Mutating a minibinder against a Blastocatellia MFS transporter

Target sequence: MKSEFKFHDVLRVRFADTDLQGIVFNGNYLTYYDNAWTEYFRAMGLTYGFLLESGVDTVLARTSIEFKSVARFDDLLEVYARISSMGRTSLIFDFEIYPKDEDRLISKAISVYVCVDPKTLGKIEVPEWLRGQISEFEEREFRN

Starting binder sequence: GIEILDLDVDTFGPLTFVDVRFRSVSFDVTITVDIDGDPDGDTVTVTVTVTDDFDGDDDPDDPDDPYEFSQSFVFYNEPFDD

Here is the predicted structure of the unmutated complex.
Amino acid sequence: MKSEFKFHDVLRVRFADTDLQGIVFNGNYLTYYDNAWTEYFRAMGLTYGFLLESGVDTVLARTSIEFKSVARFDDLLEVYARISSMGRTSLIFDFEIYPKDEDRLISKAISVYVCVDPKTLGKIEVPEWLRGQISEFEEREFRN
Amino acid sequence: GIEILDLDVDTFGPLTFVDVRFRSVSFDVTITVDIDGDPDGDTVTVTVTVTDDFDGDDDPDDPDDPYEFSQSFVFYNEPFDD
């Protein structure tokens, strides 16, 4: 539900996102989620470049995607994103997509990301500084 | 229901690439993809589950014909640690 999220990104559906009928290709929802991931950290002041320079990147380890209704060319979409859980090496993201000013769910996802060293792709623990920033941004304490 | 049309799995280093195509009579579906690395066997198991979540509340804009879904993922091979 939208009320559980502190952050959303806004995007407009482009022709390049759609089939000949103007319906968003279902594979492009992954692109919308990736963009929301990027903007989520940017809202904390963490650019992707800064994350990499700080020795942390993430890679998907599990995902569950629900498709509920379509989005069309020129729709203005709100892509809600939050971290709902942090493990020792993992971040669990929740995503939900709605048309602007509507409660109609377009799609939602729950994705598990593993923290890795950007240079080696070796699994690493979620850095303590990053845990602190996420906890502050989400205004909550996470279980270990 | 659901018909899996194609499933391609390929590994490279610590990463697994998954391409799945499926067809559904309903647009309201959930796809779950899970990677399970077996430390004893050096194998990677990819589990793809697709369920029909249809509840009778169709979007009036949905196509009449069966829906085709195409998804491409890159996953990390090792189990995450919670």

The target is an MFS transporter from unclassified Blastocatellia, or possibly one domain of it. The 82-residue binder pairs its third strand with a target strand, through backbone hydrogen bonds to target Thr63, Ile65 and Phe67. Its fifth strand lays side chains across the target's sheet and toward the helical target residues Asn26 and Leu30. Binder loops reach the target loops around Val70, Arg88 and Lys123. Nothing here is measured: all structures and outcomes are computed.

Mutant 1. Asp59Gln leaves predicted affinity greatly diminished versus the starting design. Binder Asp59 lies in a loop and only grazes target Ser69 and Arg104. The mutant cannot be placed reliably on the target, so its contacts are unknown. Losing a negative charge near the arginine may matter, but such slight contact does not explain so large a drop.

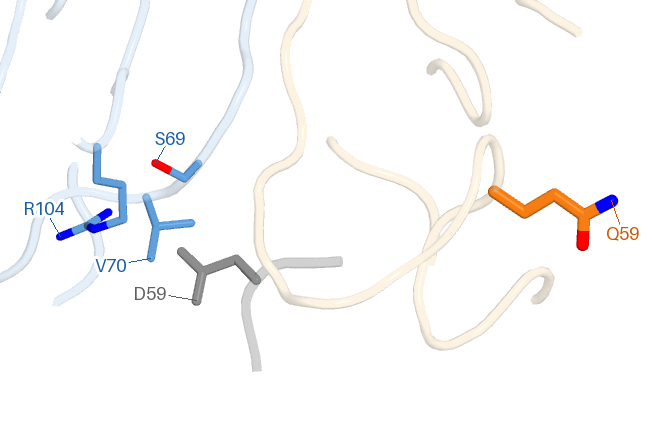
Asp59Gln, laid onto the earlier design's pose, with the old side chain gray, the new one orange and target Ser69, Val70 and Arg104 blue. Each close-up shows one of several predicted models, with close polar atoms joined by dashes; the text goes by what most predictions agree on, which may be fewer bonds.

Mutant 2. The Ile35Val mutant is predicted to bind the target better. Both side chains, on the binder's third strand, merely brush target Ala61. The difference appears at binder Phe80, which now packs against target Ala61 and Val114, so trimming one carbon may give that ring room to settle. The mutation is carried forward.

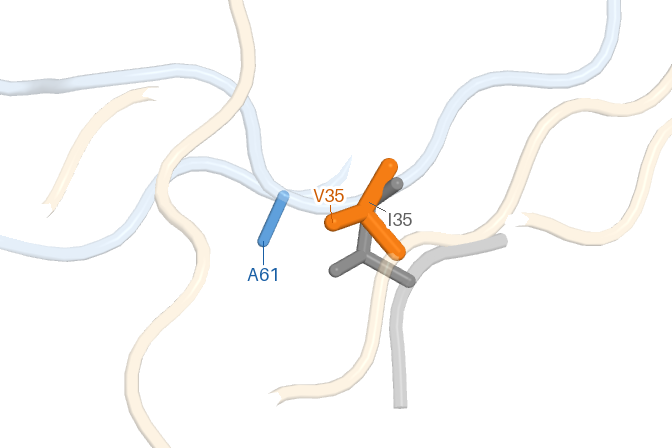
Ile35Val beside target Ala61.

Mutant 3. Asp81Glu, modelled against the target, gives a loss in affinity. In the best design so far, binder Asp81, near the chain's end, only skims target Arg88, Thr89 and Lys123. The longer glutamate forms a salt bridge with Arg88, but binder Phe80 loses its packing against target Lys123. The new charge pair may not repay that loss, and aspartate stays.

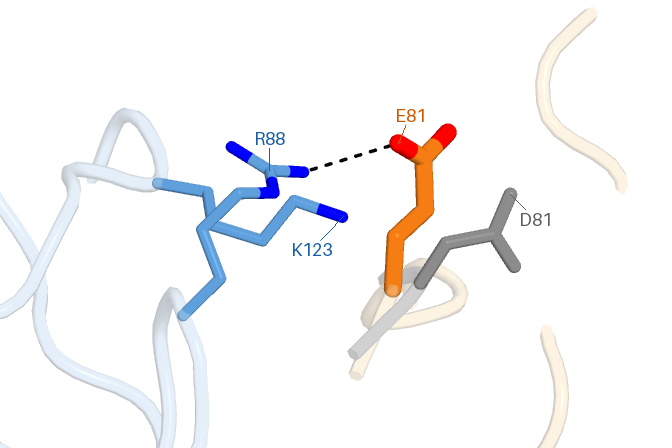
Asp81Glu with target Arg88 and Lys123.

Mutant 4. With Leu15Met, predicted affinity is diminished versus the best design so far. Methionine on the binder's second strand rests against target Val59 and Leu121, just as leucine does. Elsewhere, binder Ser70 and Gln71 lose hydrogen bonds to target Asn26. The more flexible side chain may seat the binder a little differently, and it is not kept.

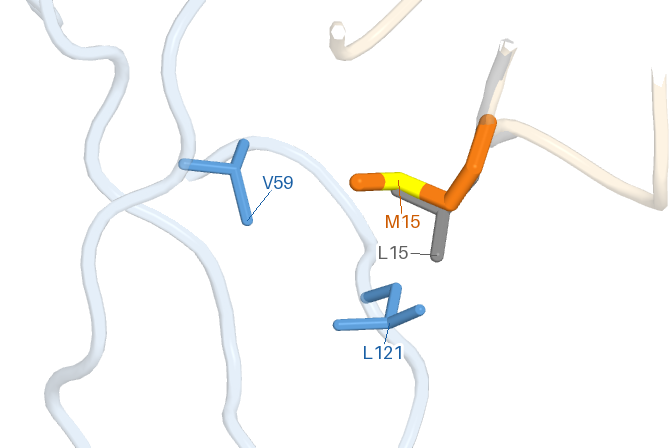
Leu15Met with target Val59 and Leu121.

Mutant 5. The Phe75Trp mutant is expected to bind the target far worse. Either ring, on the binder's fifth strand, covers the target stretch from Leu60 to Thr63. With tryptophan, however, binder Ser70 and Gln71 lose hydrogen bonds to target Asn26, and binder Asp28 moves away from the like-charged target Glu66. These scattered changes suggest that the larger ring shifts the whole binder. Phenylalanine stays.

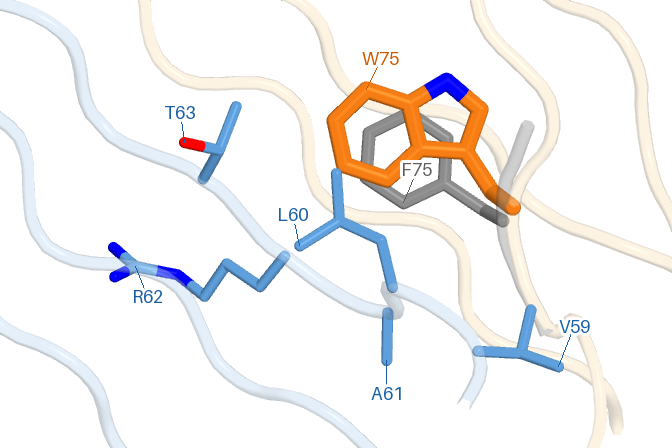
Phe75Trp with target Val59, Leu60, Ala61, Arg62 and Thr63.

Mutant 6. Leu15Val, modelled against the target, gives a large loss in affinity. Binder Leu15 reaches target Val59 and Leu121, whereas valine makes no lasting contact, probably because it is too short. Binder Ser70 and Gln71 again lose hydrogen bonds to target Asn26. Taken with the methionine result, this suggests that both reach and shape matter here. Leucine stays.

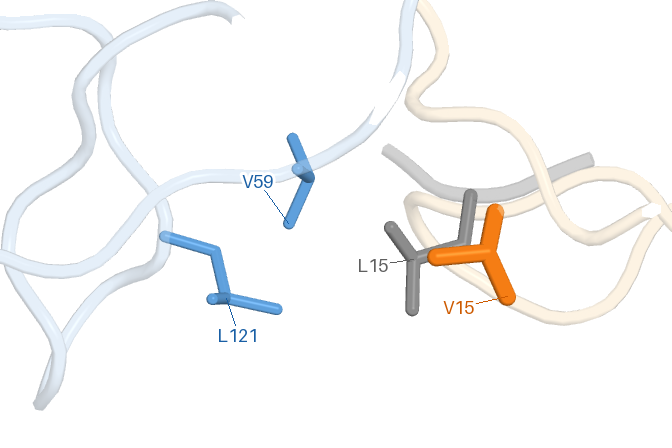
Leu15Val with target Val59 and Leu121.

Mutant 7. Phe69Ile leaves predicted affinity below that of the best design so far. Binder Phe69, on the fifth strand, lies against target Asn26 and Phe67, while isoleucine touches only Asn26. The backbones of binder Glu68 and Ser70 also lose their hydrogen bonds to that asparagine. New contacts, from binder Ile31 to target Phe67 and from binder Asp81 to target Gly87 and Arg88, apparently do not compensate. The mutation is dropped.

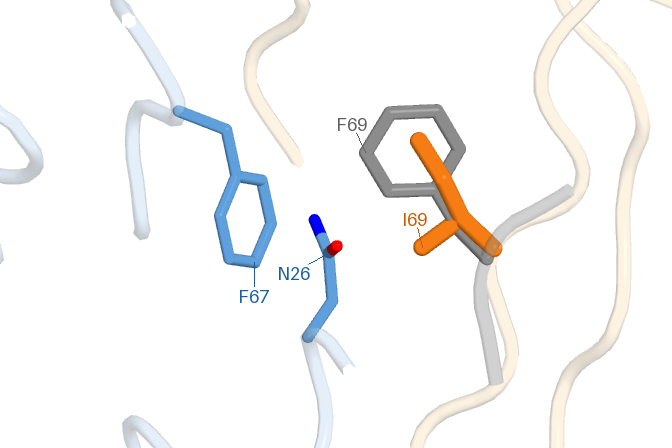
Phe69Ile with target Asn26 and Phe67.

Mutant 8. The Pro79Thr mutant is predicted to bind the target worse. This binder loop position keeps its backbone hydrogen bond to target Lys123. However, binder Phe80 no longer rests on that lysine, and binder Gln71 loses its bond to the backbone of target Asn26. Proline restricts backbone motion and may hold the loop in a useful shape. It is retained.

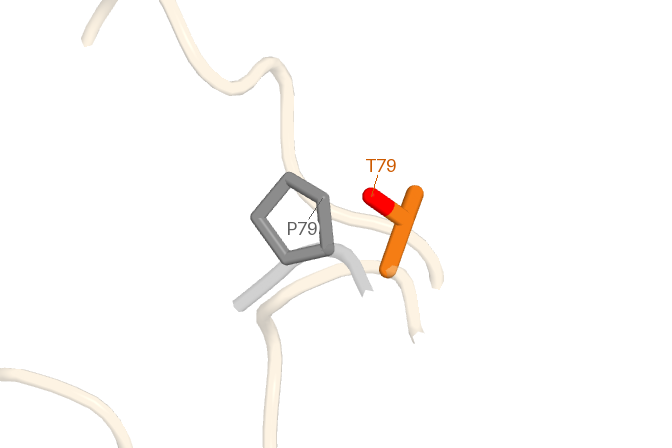
Pro79Thr, with no target residue near enough to be drawn.

Mutant 9. Phe27Ile, modelled against the target, gives a gain in affinity. From a binder loop, phenylalanine spreads over target Phe67, Lys68, Ser69 and Val70, while isoleucine meets only Ser69 and Val70. The contacts alone do not explain the gain, though a compact side chain may fit this target loop with less strain. The mutation is carried forward alongside Ile35Val.

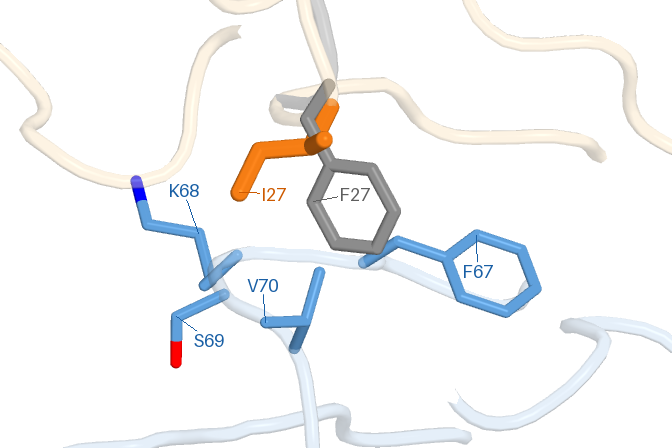
Phe27Ile with target Phe67, Lys68, Ser69 and Val70.

Mutant 10. With Asp61Ala, computed affinity is diminished versus the best design so far. Neither residue at this binder loop position stays in contact with the target. Elsewhere, binder Asp55 gains a salt bridge to target Lys68, and binder Gln71 gains packing against target Leu30. These additions do not account for the loss, and the mutation is set aside.

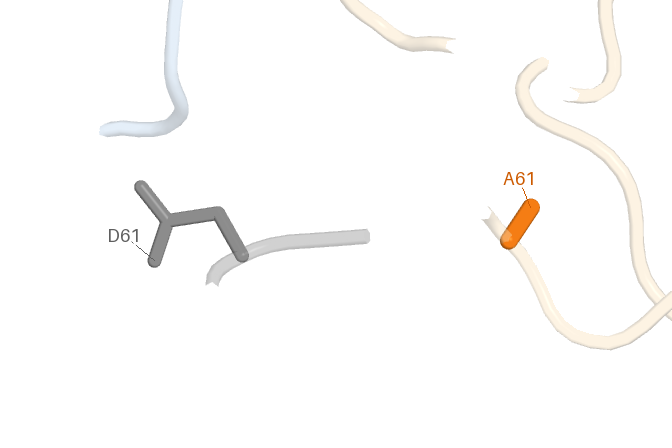
Asp61Ala, with the old binder laid onto the new pose and no target residue near enough to be drawn.

Mutant 11. The Phe69Met mutant is expected to bind the target worse. Methionine preserves the packing against target Asn26 and Phe67, while binder Ile31 and Gln71 gain contacts with target Phe67 and Leu30, respectively. Since isoleucine and methionine both fall short, the flat, rigid ring itself probably matters beside the target's phenylalanine. Binder Phe69 stays.

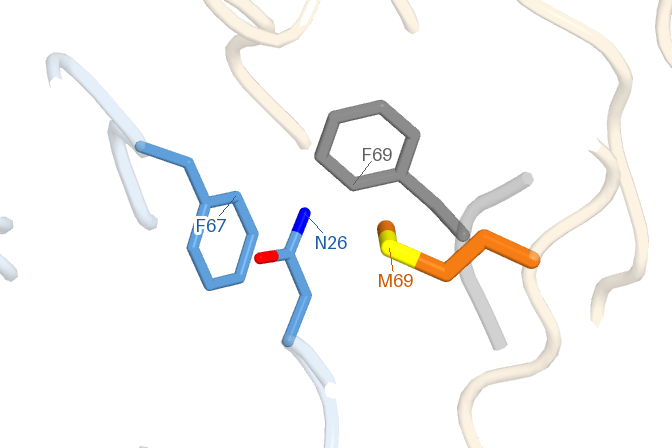
Phe69Met with target Asn26 and Phe67.

Mutant 12. With Gln71Phe, predicted affinity is improved over the best design so far. Glutamine, on the binder's fifth strand, hydrogen-bonds to the side chain and backbone of target Asn26. Phenylalanine gives up those bonds and nestles against target Asn26, Gly27, Leu30 and Phe67, and binder Ile27 now reaches target Phe67 too. Burying this largely nonpolar patch is probably worth more than hydrogen bonds that water can also supply. The mutation is carried forward.

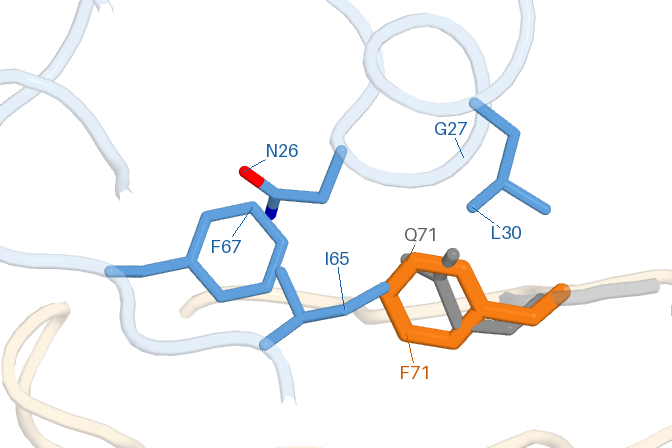
Gln71Phe with target Asn26, Gly27, Leu30, Ile65 and Phe67.

Mutant 13. Phe73Val, modelled against the target, gives a loss in affinity. Binder Phe73, further along the same face of the fifth strand, presses against target Leu30, Thr63 and Ile65. Valine only grazes target Leu30 and Leu60, probably leaving a gap between the target's helix and sheet. The ring is kept.

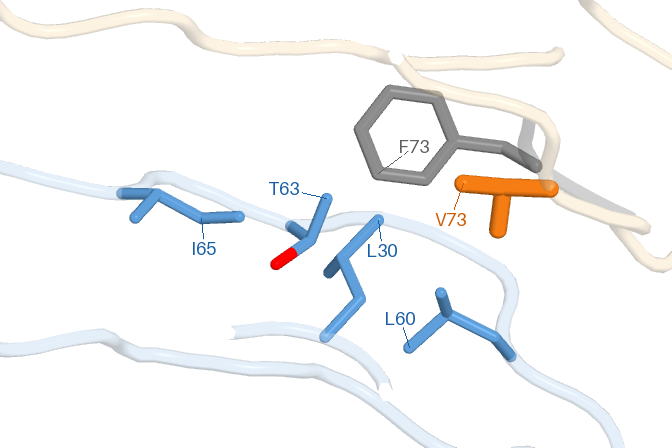
Phe73Val with target Leu30, Leu60, Thr63 and Ile65.

Mutant 14. Asp81Glu, now in the updated binder, again lowers predicted affinity. Here binder Asp81 tucks against target Gly87 and hydrogen-bonds to the backbone of target Arg88, Thr89 and Ser90, and to the last two side chains. Glutamate trades this network for salt bridges with target Arg88 and Lys123, while binder Asp82 moves in against target Gly87 and Arg88. The shorter acid seems to fit this loop better, and it stays.

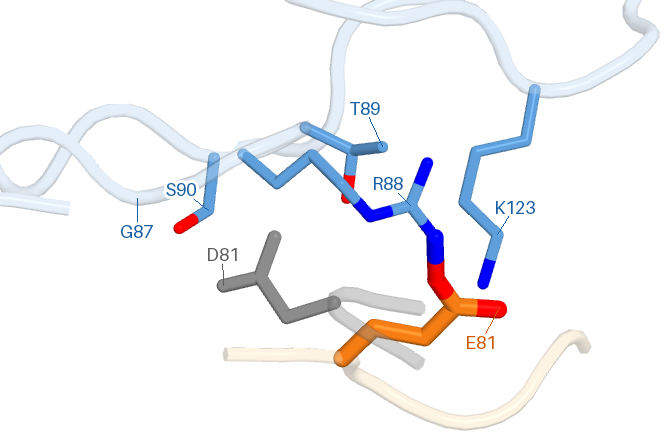
Asp81Glu with target Gly87, Arg88, Thr89, Ser90 and Lys123.

Mutant 15. The Val33Ile mutant is predicted to bind the target about as well as the best design so far. This position on the binder's third strand pairs with target Thr63 through the backbone, which either residue can do. Binder Phe73 gains contact with target Leu60, without evident benefit. Valine stays.

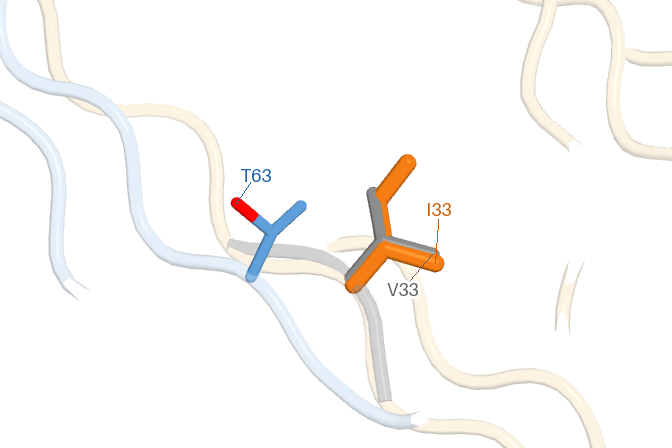
Val33Ile beside target Thr63.

Mutant 16. Thr32Ser, modelled against the target, gives essentially no change in affinity. Both residues, on the binder's third strand, touch target Ser64 and hydrogen-bond to it. Threonine's extra methyl group therefore seems to add little. The mutation is not adopted.

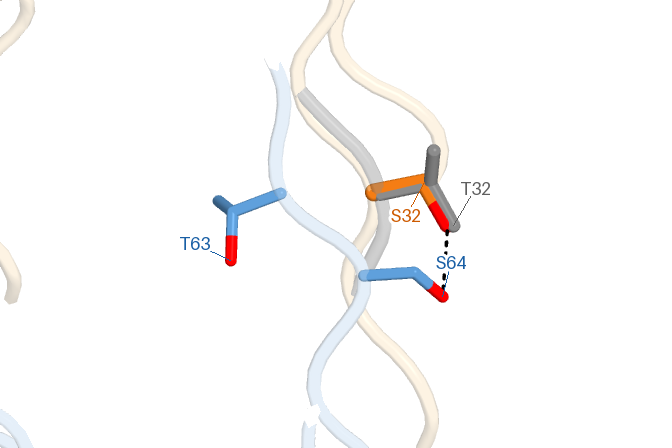
Thr32Ser with target Thr63 and Ser64.

The best design overall is Phe27Ile/Ile35Val/Gln71Phe. It is predicted to bind far better than the starting design, and its interface is modelled with confidence.

Final binder sequence: GIEILDLDVDTFGPLTFVDVRFRSVSIDVTITVDVDGDPDGDTVTVTVTVTDDFDGDDDPDDPDDPYEFSFSFVFYNEPFDD

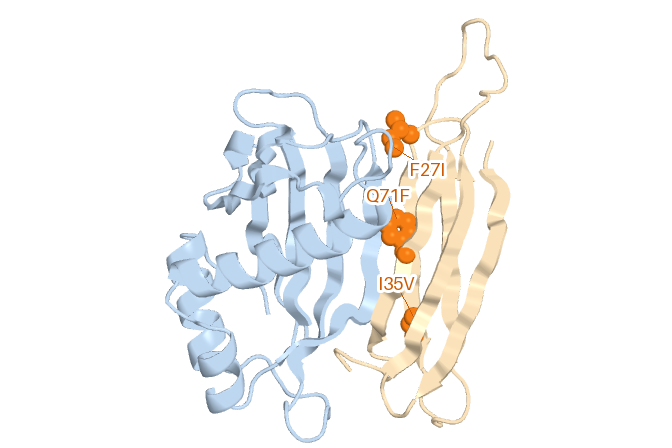
The whole final complex, with the target pale blue, the binder pale orange and the Phe27Ile/Ile35Val/Gln71Phe side chains as orange spheres.

The predictions favor a binder that extends the target's sheet and covers the adjoining surface with aromatic rings. Binder Val29, Ile31 and Val33 supply the backbone pairing, and the conservative swaps at positions 32 and 33 are tolerated. Binder positions 69, 71, 73 and 75 each do best with phenylalanine among the residues tried. Beside them, binder Tyr76 and Phe80, which are never varied, cover target valines including Val114.

Around this core, the predictions favor leucine at binder position 15, compact branched side chains at 27 and 35, proline at 79 and aspartate at 81, facing the target loop around Arg88. They argue against losing the rings at 69 and 73, enlarging the one at 75, or lengthening the acid at 81 to gain a salt bridge. They also favor keeping the binder's loop aspartates at 59 and 61, although neither makes much contact with the target.